The target is a short chain dehydrogenase from Lentzea.

Target sequence: MLAGCAQVLTARGWRVVLPSRTQPLMADDGPGRAARASISRGHRPTWVRADWAKPAELASEVEYELQGKPVNLLVAWVHTTYRANVLQAVHHLLAEGAPVVEVHTCAPVPDPVLPNPTQQVLLGHFSHDAAQRTSRAVLEAVERALEGRAPSLHYEDAR

Starting minibinder sequence: SLLDTVQNVLPQMKEFLQEVKKLPHPVFAGNKKKLKKIVKEFKKLVGQFKKAVEKGDDKKADKVYAKMIAVQAQYDMVEMDVMRKMHALSQ

A model of the two together, with the target as the first chain:
């Protein structure tokens, strides 16, 4: 779901780690995208196979991948059921004051889990045809988080 | 390679389908049916992608790859729904 965001952030120079159960397919990796892929070949998101229903194992896998480097930005699209446990499990990996972006698909938007500066994105009716708009909405929230803005963004992808 | 990546995603989806098939509670019946359909469609697209790559038909390969991304998004939604239900039943 966040593969498009991960590719944009990687192209902007971020070291991106993607924990998920299945390897996300990246739109920019397609065969007709070879010229763009060659520009960013040394900067690809790193998939880490992990399950957010097992937050301690997820945190350990991410920590191993980071090799002692702190997380300077956390973007979390985790089911509401597991959200608090996952965010709490990875909290110790965050740099001091590192911003958080939380992505939600259902209202009402809950209070942030972590004390870190948090931007919240509500996706109204997520659809597969809206994947590009979803990535754009999340990236706009990332930009606000990096600028130190606090307010939640209400986003609906039904048009 | 991209073909290797695409080929590896299919068994990851099948692994989850096998986990869901073991769930006896009737709340998962719809999820099981949806996952079977998604895995079948993704498997078909993997075959089409492989053929297009082997022929060097980049336009066809790109079109099939876009469909694979869409099917993976459908898979992700079903996975999230199953995980939600599993957690609710474990409370």
């Amino acid at each position: 779901m966040l593969a498009g965001c991960a590719q944009v952030l990687t192209a902007r120079g971020w070291r991106v780690v993607l924990p998920s159960r299945t390897q996300p397919l990246m739109a920019d990796d397609g065969p007709g995208r070879a010229a763009r892929a060659s520009i960013s070949r040394g900067h690809r998101p790193t998939w880490v196979r992990a399950d957010w229903a097992k937050p301690a194992e997820l945190a350990s896998e991410v920590e191993y991948e980071l090799q002692g480097k702190p997380v300077n930005l956390l973007v979390a699209w985790v089911h509401t059921t597991y959200r608090a446990n996952v965010l709490q499990a990875v909290h110790h990996l965050l740099a001091e004051g590192a911003p958080v972006v939380e992505v939600h698909t259902c209202a009402p938007v809950p209070d942030p889990v972590l004390p870190n500066p948090t931007q919240q994105v509500l996706l109204g009716h997520f659809s597969h045809d809206a994947a590009q708009r979803t990535s754009r909405a999340v990236l706009e929230a990332v930009e606000r988080a990096l600028e130190g803005r606090a307010p939640s963004l209400h986003y609906e992808d039904a048009r | 390679s991209l073909l290797d990546t695409v080929q590896n995603v299919l068994p990851q989806m099948k692994e989850f389908l096998q986990e869901v098939k073991k769930l006896p509670h009737p709340v998962f019946a719809g999820n099981k049916k949806k996952l079977k359909k998604i895995v079948k469609e993704f498997k078909k697209l993997v075959g089409q992608f492989k053929k297009a790559v082997e022929k060097g038909d980049d336009k066809k390969a790109d079109k099939v790859y876009a469909k694979m991304i869409a099917v993976q998004a459908q898979y992700d939604m079903v996975e999230m729904d199953v995980m939600r239900k599993m957690h609710a039943l474990s409370q």

The structures and binding outcomes described here are all computed predictions, not measurements.

## Variant 1: Q72Y+Q74Y

With Q72Y+Q74Y in helix 3, predicted affinity is far lower than for the starting design, which serves as the reference. Binder Q72 hydrogen-bonds to the backbone of target Q23 and L25 and lies against target P24 and L25, while binder Q74 touches target H128. The variant has no reliable placement on the target. Tyrosine may fit poorly where glutamine's slim amide reaches the loop backbone, though either replacement could be responsible.

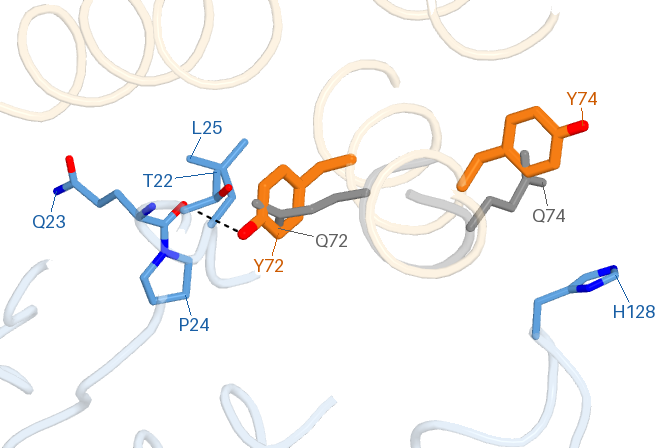
Q72Y+Q74Y near target T22 to L25 and H128, with old side chains gray, new ones orange and target residues blue. Only one of the repeated predictions is pictured each time, with dashes for its possible hydrogen bonds; the text goes by what most predictions agree on, which may be fewer bonds.

## Variant 2: A61I+A73L

A61I+A73L, also in helix 3, comes out behind in the prediction and is dropped. Binder I61 touches target P31 as alanine does. Binder L73 keeps target M1 but loses target H128, and binder V9 parts from target Q23. The larger side chains find no new partners and may shift the binder's seating.

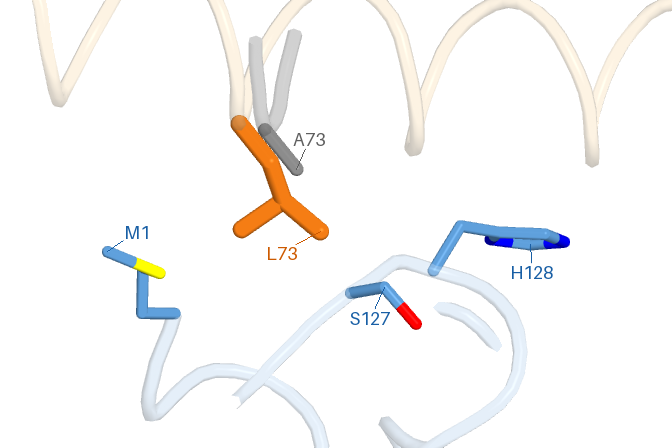
A73L beside target M1, S127 and H128.

## Variant 3: V53I+M83P

Predicted affinity is higher with V53I+M83P, which becomes the reference. In helix 2, binder V53 has no stable target contact, whereas the slightly longer isoleucine reaches target P31. In helix 3, binder P83 still rests on target W52 and Y82 but lacks methionine's backbone hydrogen bond to the latter. The added nonpolar contact is a plausible source of the gain, although neither replacement is tested alone.

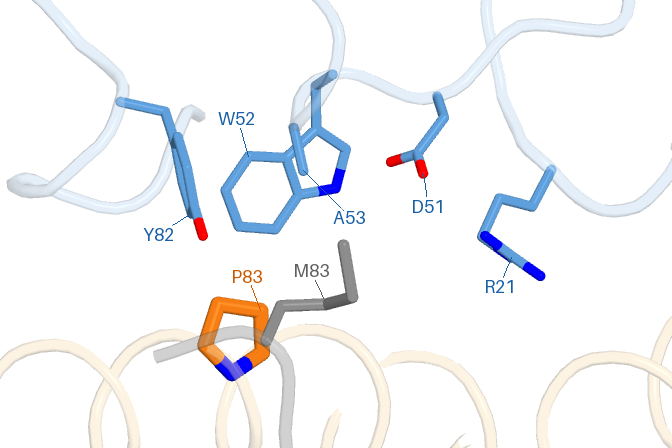
M83P with target W52, A53 and Y82.

## Variant 4: D62L+M68Y

D62L+M68Y in helix 3 falls far behind in the prediction, so the reference stands. Binder D62 sits against target P31 and hydrogen-bonds to the backbone of target G32, while binder M68 only grazes target L25. The variant's binding position is uncertain. A leucine side chain cannot make that hydrogen bond, and tyrosine may crowd its neighbors.

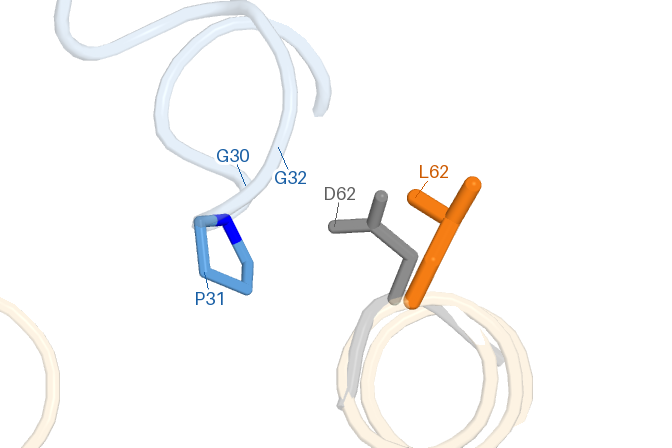
D62L near target G30, P31 and G32, with the variant overlaid on the earlier design's pose.

## Variant 5: F16M+E19D+F42V

F16M+E19D+F42V gives much lower predicted affinity and is not kept. In helix 1, binder F16 lies against target R21 and binder E19 forms a salt bridge with it. Methionine only brushes that arginine, and aspartate loses the bridge, presumably because it is a carbon shorter. In helix 2, binder V42 also gives up phenylalanine's contact with target L25.

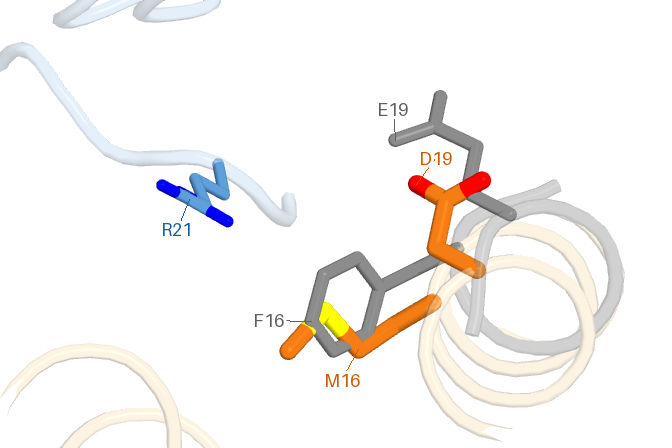
F16M+E19D beside target R21.

## Variant 6: Q72W+P83K+H87A

The prediction puts Q72W+P83K+H87A far behind, leaving the reference unchanged. No dependable complex emerges. Tryptophan probably cannot reproduce the hydrogen bonds from binder Q72 to target T22 and the backbone of target Q23 and L25. Farther along helix 3, lysine puts a charge where proline meets target W52 and Y82, and alanine removes the ring that touches target T81.

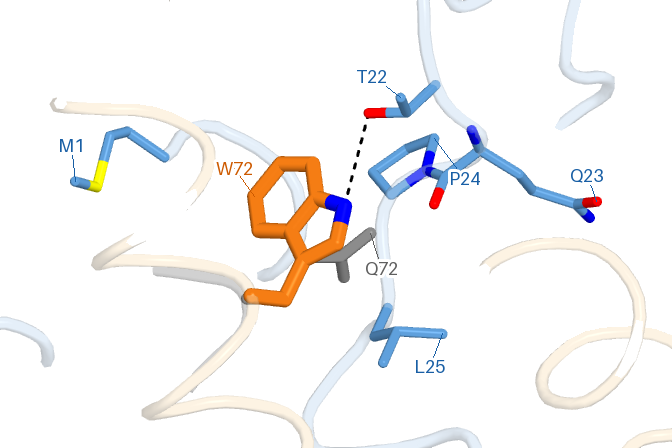
Q72W with target M1 and T22 to L25.

## Variant 7: G47K+H87F

G47K+H87F comes out about level in the prediction and is not carried forward. Binder position 47, in helix 2, makes no lasting target contact as either glycine or lysine. Near the end of helix 3, binder F87 rests on target T81 just as histidine does, which fits the unchanged result.

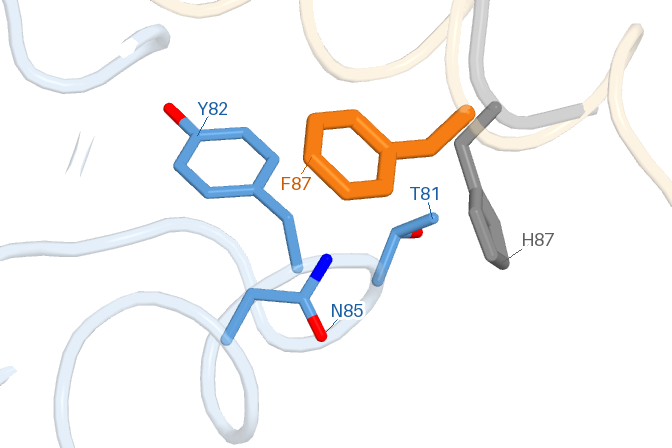
H87F near target T81, Y82 and N85, with the old binder overlaid on the new pose.

## Variant 8: K34H+A73S

With K34H+A73S, predicted affinity is essentially unchanged, and the reference stays. Binder position 34, in helix 2, does not engage the target with either side chain. Binder A73 only skims target M1 and H128, and serine retains a faint contact with the latter, so little appears to be at stake.

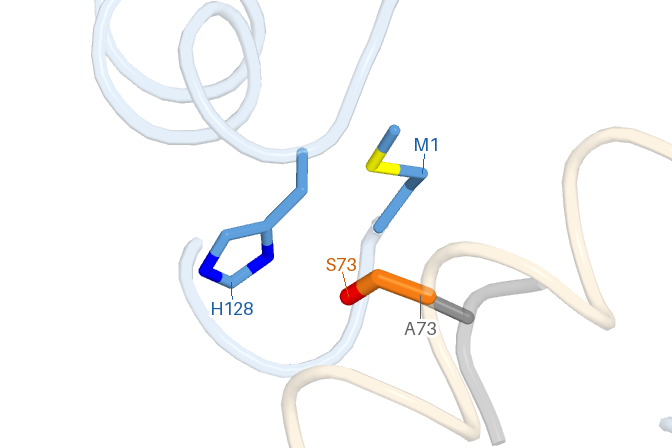
A73S beside target M1 and H128.

## Variant 9: F16Y+F42N+I53F

F16Y+F42N+I53F roughly ties with the reference in the prediction and is not adopted. Binder Y16 preserves the contact with target R21, and binder F53 the one with target P31, which binder D58 now also touches. However, binder N42 loses target L25, and binder D76 loses its hydrogen bond to the backbone of target M1. These changes may be minor or may offset one another.

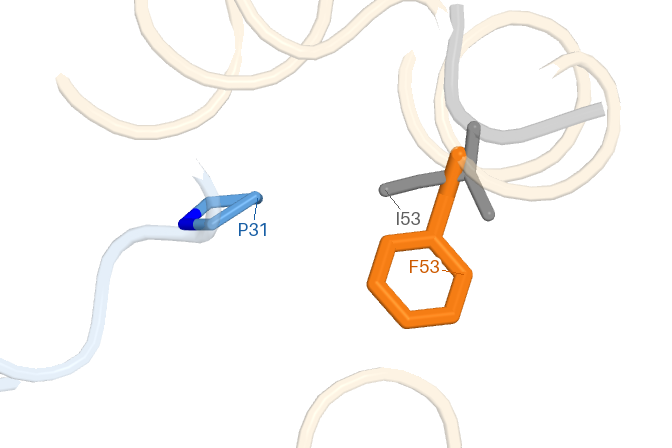
I53F beside target P31.

## Variant 10: V6N+I69Y+D76N

Predicted affinity is far lower for V6N+I69Y+D76N, which is discarded. In the reference, binder V6 in helix 1 and I69 in helix 3 both cover target L25, the isoleucine also meets target A27, and binder D76 bonds to the backbone of target M1. The variant cannot be placed with confidence. Added polarity and bulk around the target leucine could explain this, as could the loss of aspartate's charge.

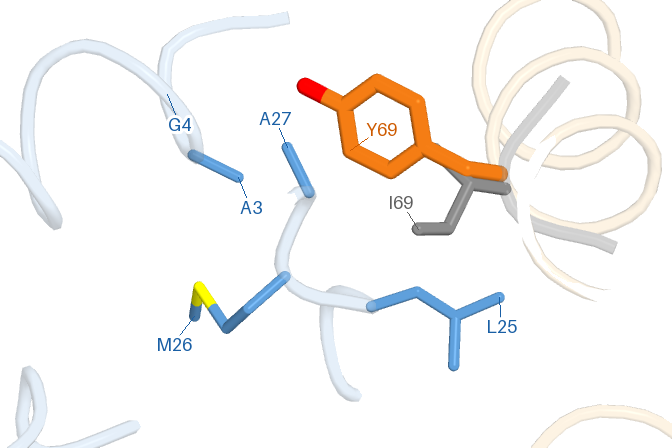
I69Y with target L25, M26 and A27.

## Variant 11: E19Y+Y65R

E19Y+Y65R lands far behind in the prediction, and the reference holds. Binder Y65, in helix 3, spreads over target L25, M26, D29 and G30 and hydrogen-bonds to the backbone of target M26. Flexible, charged arginine is probably a poor substitute for that ring, and tyrosine at binder position 19 cannot form the salt bridge to target R21. The modelled complex is too uncertain to show new contacts.

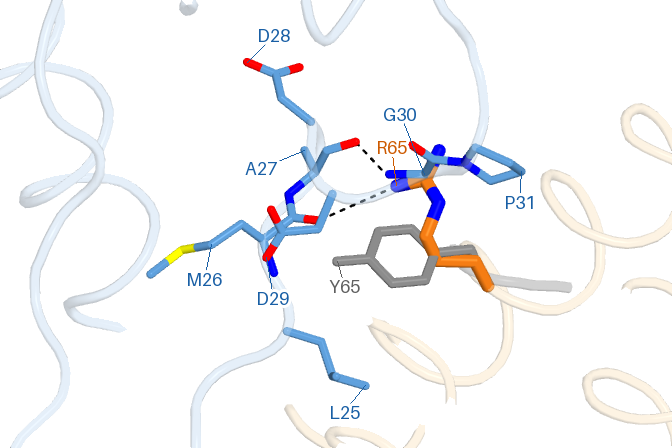
Y65R along target residues L25 to P31.

## Variant 12: F16Y+P83M+H87F

F16Y+P83M+H87F comes out far ahead in the prediction and becomes the reference. Binder Y16 keeps an aromatic ring against target R21. Restored binder M83 holds target W52 and Y82, as proline does, and adds target A53. At binder position 87, contact moves from target T81 to Y82 and N85. Binder D76 and M80 also gain packing against target M1.

Methionine and phenylalanine may together enclose target Y82 more snugly. F16Y and H87F each appear earlier in variants that tie, which suggests that the methionine or the combination matters, but no variant isolates the cause.

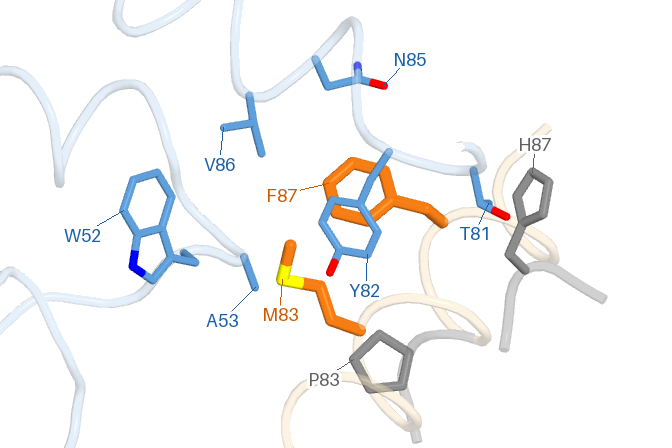
P83M+H87F with target W52, A53, T81, Y82 and N85.

## Variant 13: F42Y+M77E+F87M

For F42Y+M77E+F87M, predicted affinity is much lower, so the reference is retained. Binder Y42 has only a loose hold on target L25, binder E77 loses methionine's contacts with target M1 and F126, and binder M87 trades target Y82 and N85 for T81. Binder D76 also loses its hydrogen bond to target M1, and binder M80 its packing there. A carboxylate likely suits this nonpolar patch poorly, though all three replacements may contribute.

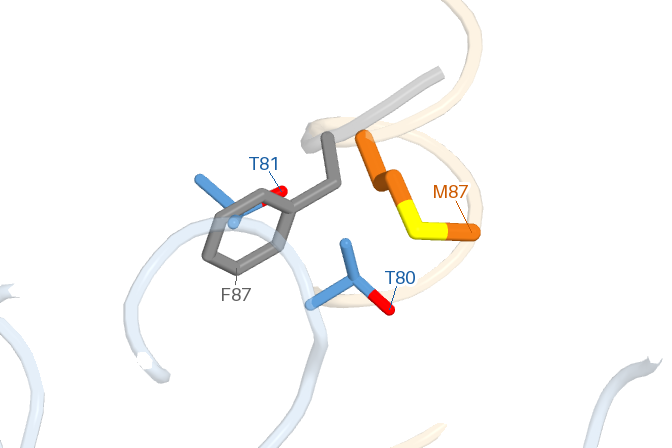
F87M near target T80 and T81, with the old binder overlaid on the new pose.

## Variant 14: E19Q+A88K

E19Q+A88K finishes far behind in the prediction and is set aside. Binder Q19 makes a neutral hydrogen bond to target R21 in place of the salt bridge, and binder K88 loses alanine's light touch on target T81. Hydrogen bonds from binder Q72 to target T22 and from binder D76 to target M1 also disappear. Glutamine matches glutamate's length, so charge seems to matter here, although the lysine may share responsibility.

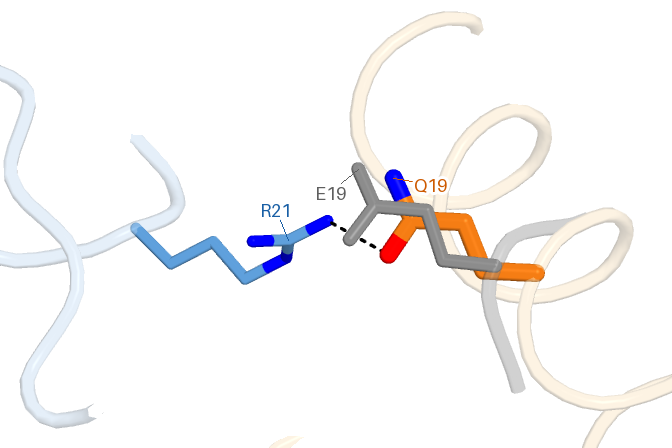
E19Q beside target R21.

## Variant 15: I69V+R84E

I69V+R84E in helix 3 has far lower predicted affinity and is dropped. The shorter binder V69 scarcely reaches target L25 and A27, where isoleucine sits closely. Binder E84 still touches target H79, so its contact does not reveal the effect of reversing the charge. Binder M80 loses target M1 and binder F87 loses target N85, suggesting a looser fit along the helix.

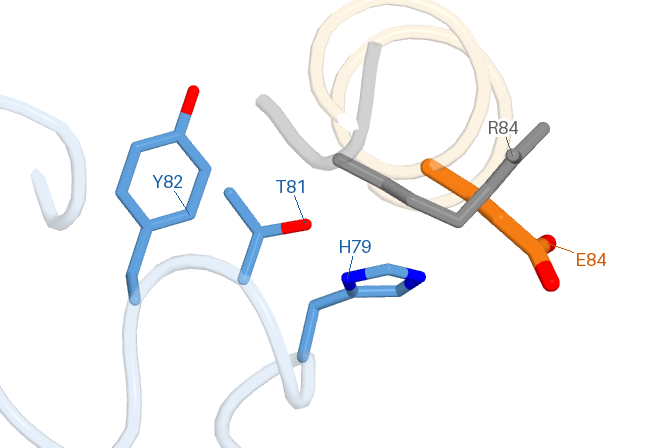
R84E with target H79, T81 and Y82.

## Variant 16: F42Q+Y75E

The prediction places F42Q+Y75E far behind, and the reference remains. Binder F42 and Y75 rest on target L25 and T22 respectively, and their polar replacements only graze them. Binder Q72 loses its hydrogen bond to target T22, and new contacts from binder D62 and Y65 to target P31 do not appear to compensate. Since variant 9 tolerates a polar residue at binder position 42, Y75E is the likelier cause.

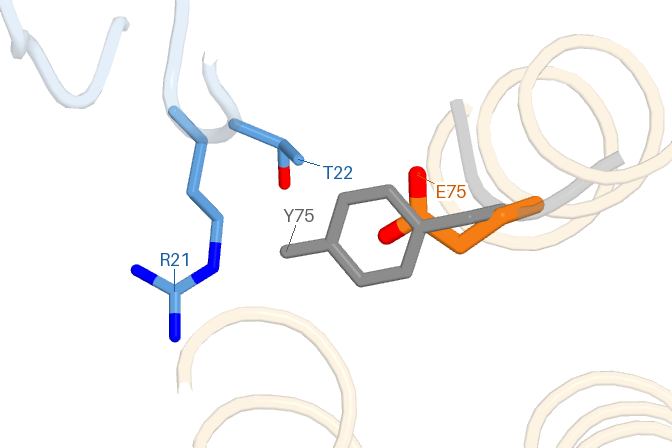
Y75E beside target R21 and T22.

## Final design

The best design in the prediction is variant 12, far ahead of the start. It carries F16Y+V53I+H87F, with binder position 83 back at its original methionine.

Final sequence: SLLDTVQNVLPQMKEYLQEVKKLPHPVFAGNKKKLKKIVKEFKKLVGQFKKAIEKGDDKKADKVYAKMIAVQAQYDMVEMDVMRKMFALSQ

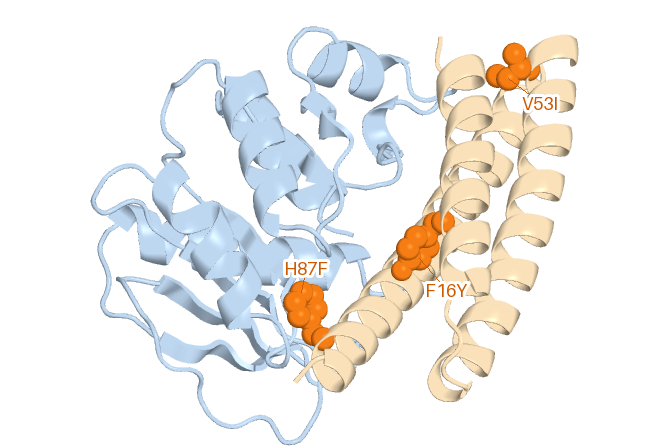
The whole final complex, with the target pale blue, the binder pale orange and side chains that differ from the start as orange spheres.

## What this target wants from a binder

Along the target loop from T22 to G32, the predictions favor backbone hydrogen bonds surrounded by close packing. Binder D62, Y65 and Q72 supply the bonds, while binder I53, Y65, I69 and Y75 supply aliphatic or aromatic surface. At target R21, they favor an aromatic ring at binder position 16 and glutamate's length and charge at 19. They also favor nonpolar side chains farther along helix 3: binder M77 and M80 around target M1, and binder M83 and F87 around target Y82.

Because replacements come in groups, the lessons for single positions are inferences. The predictions argue against bulky aromatics at binder position 72, shortening or neutralizing binder E19, resizing binder I69, and placing charges at binder positions 65, 75, 77 or 83. Binder positions 34 and 47, which lack stable target contacts, appear tolerant of the replacements tried.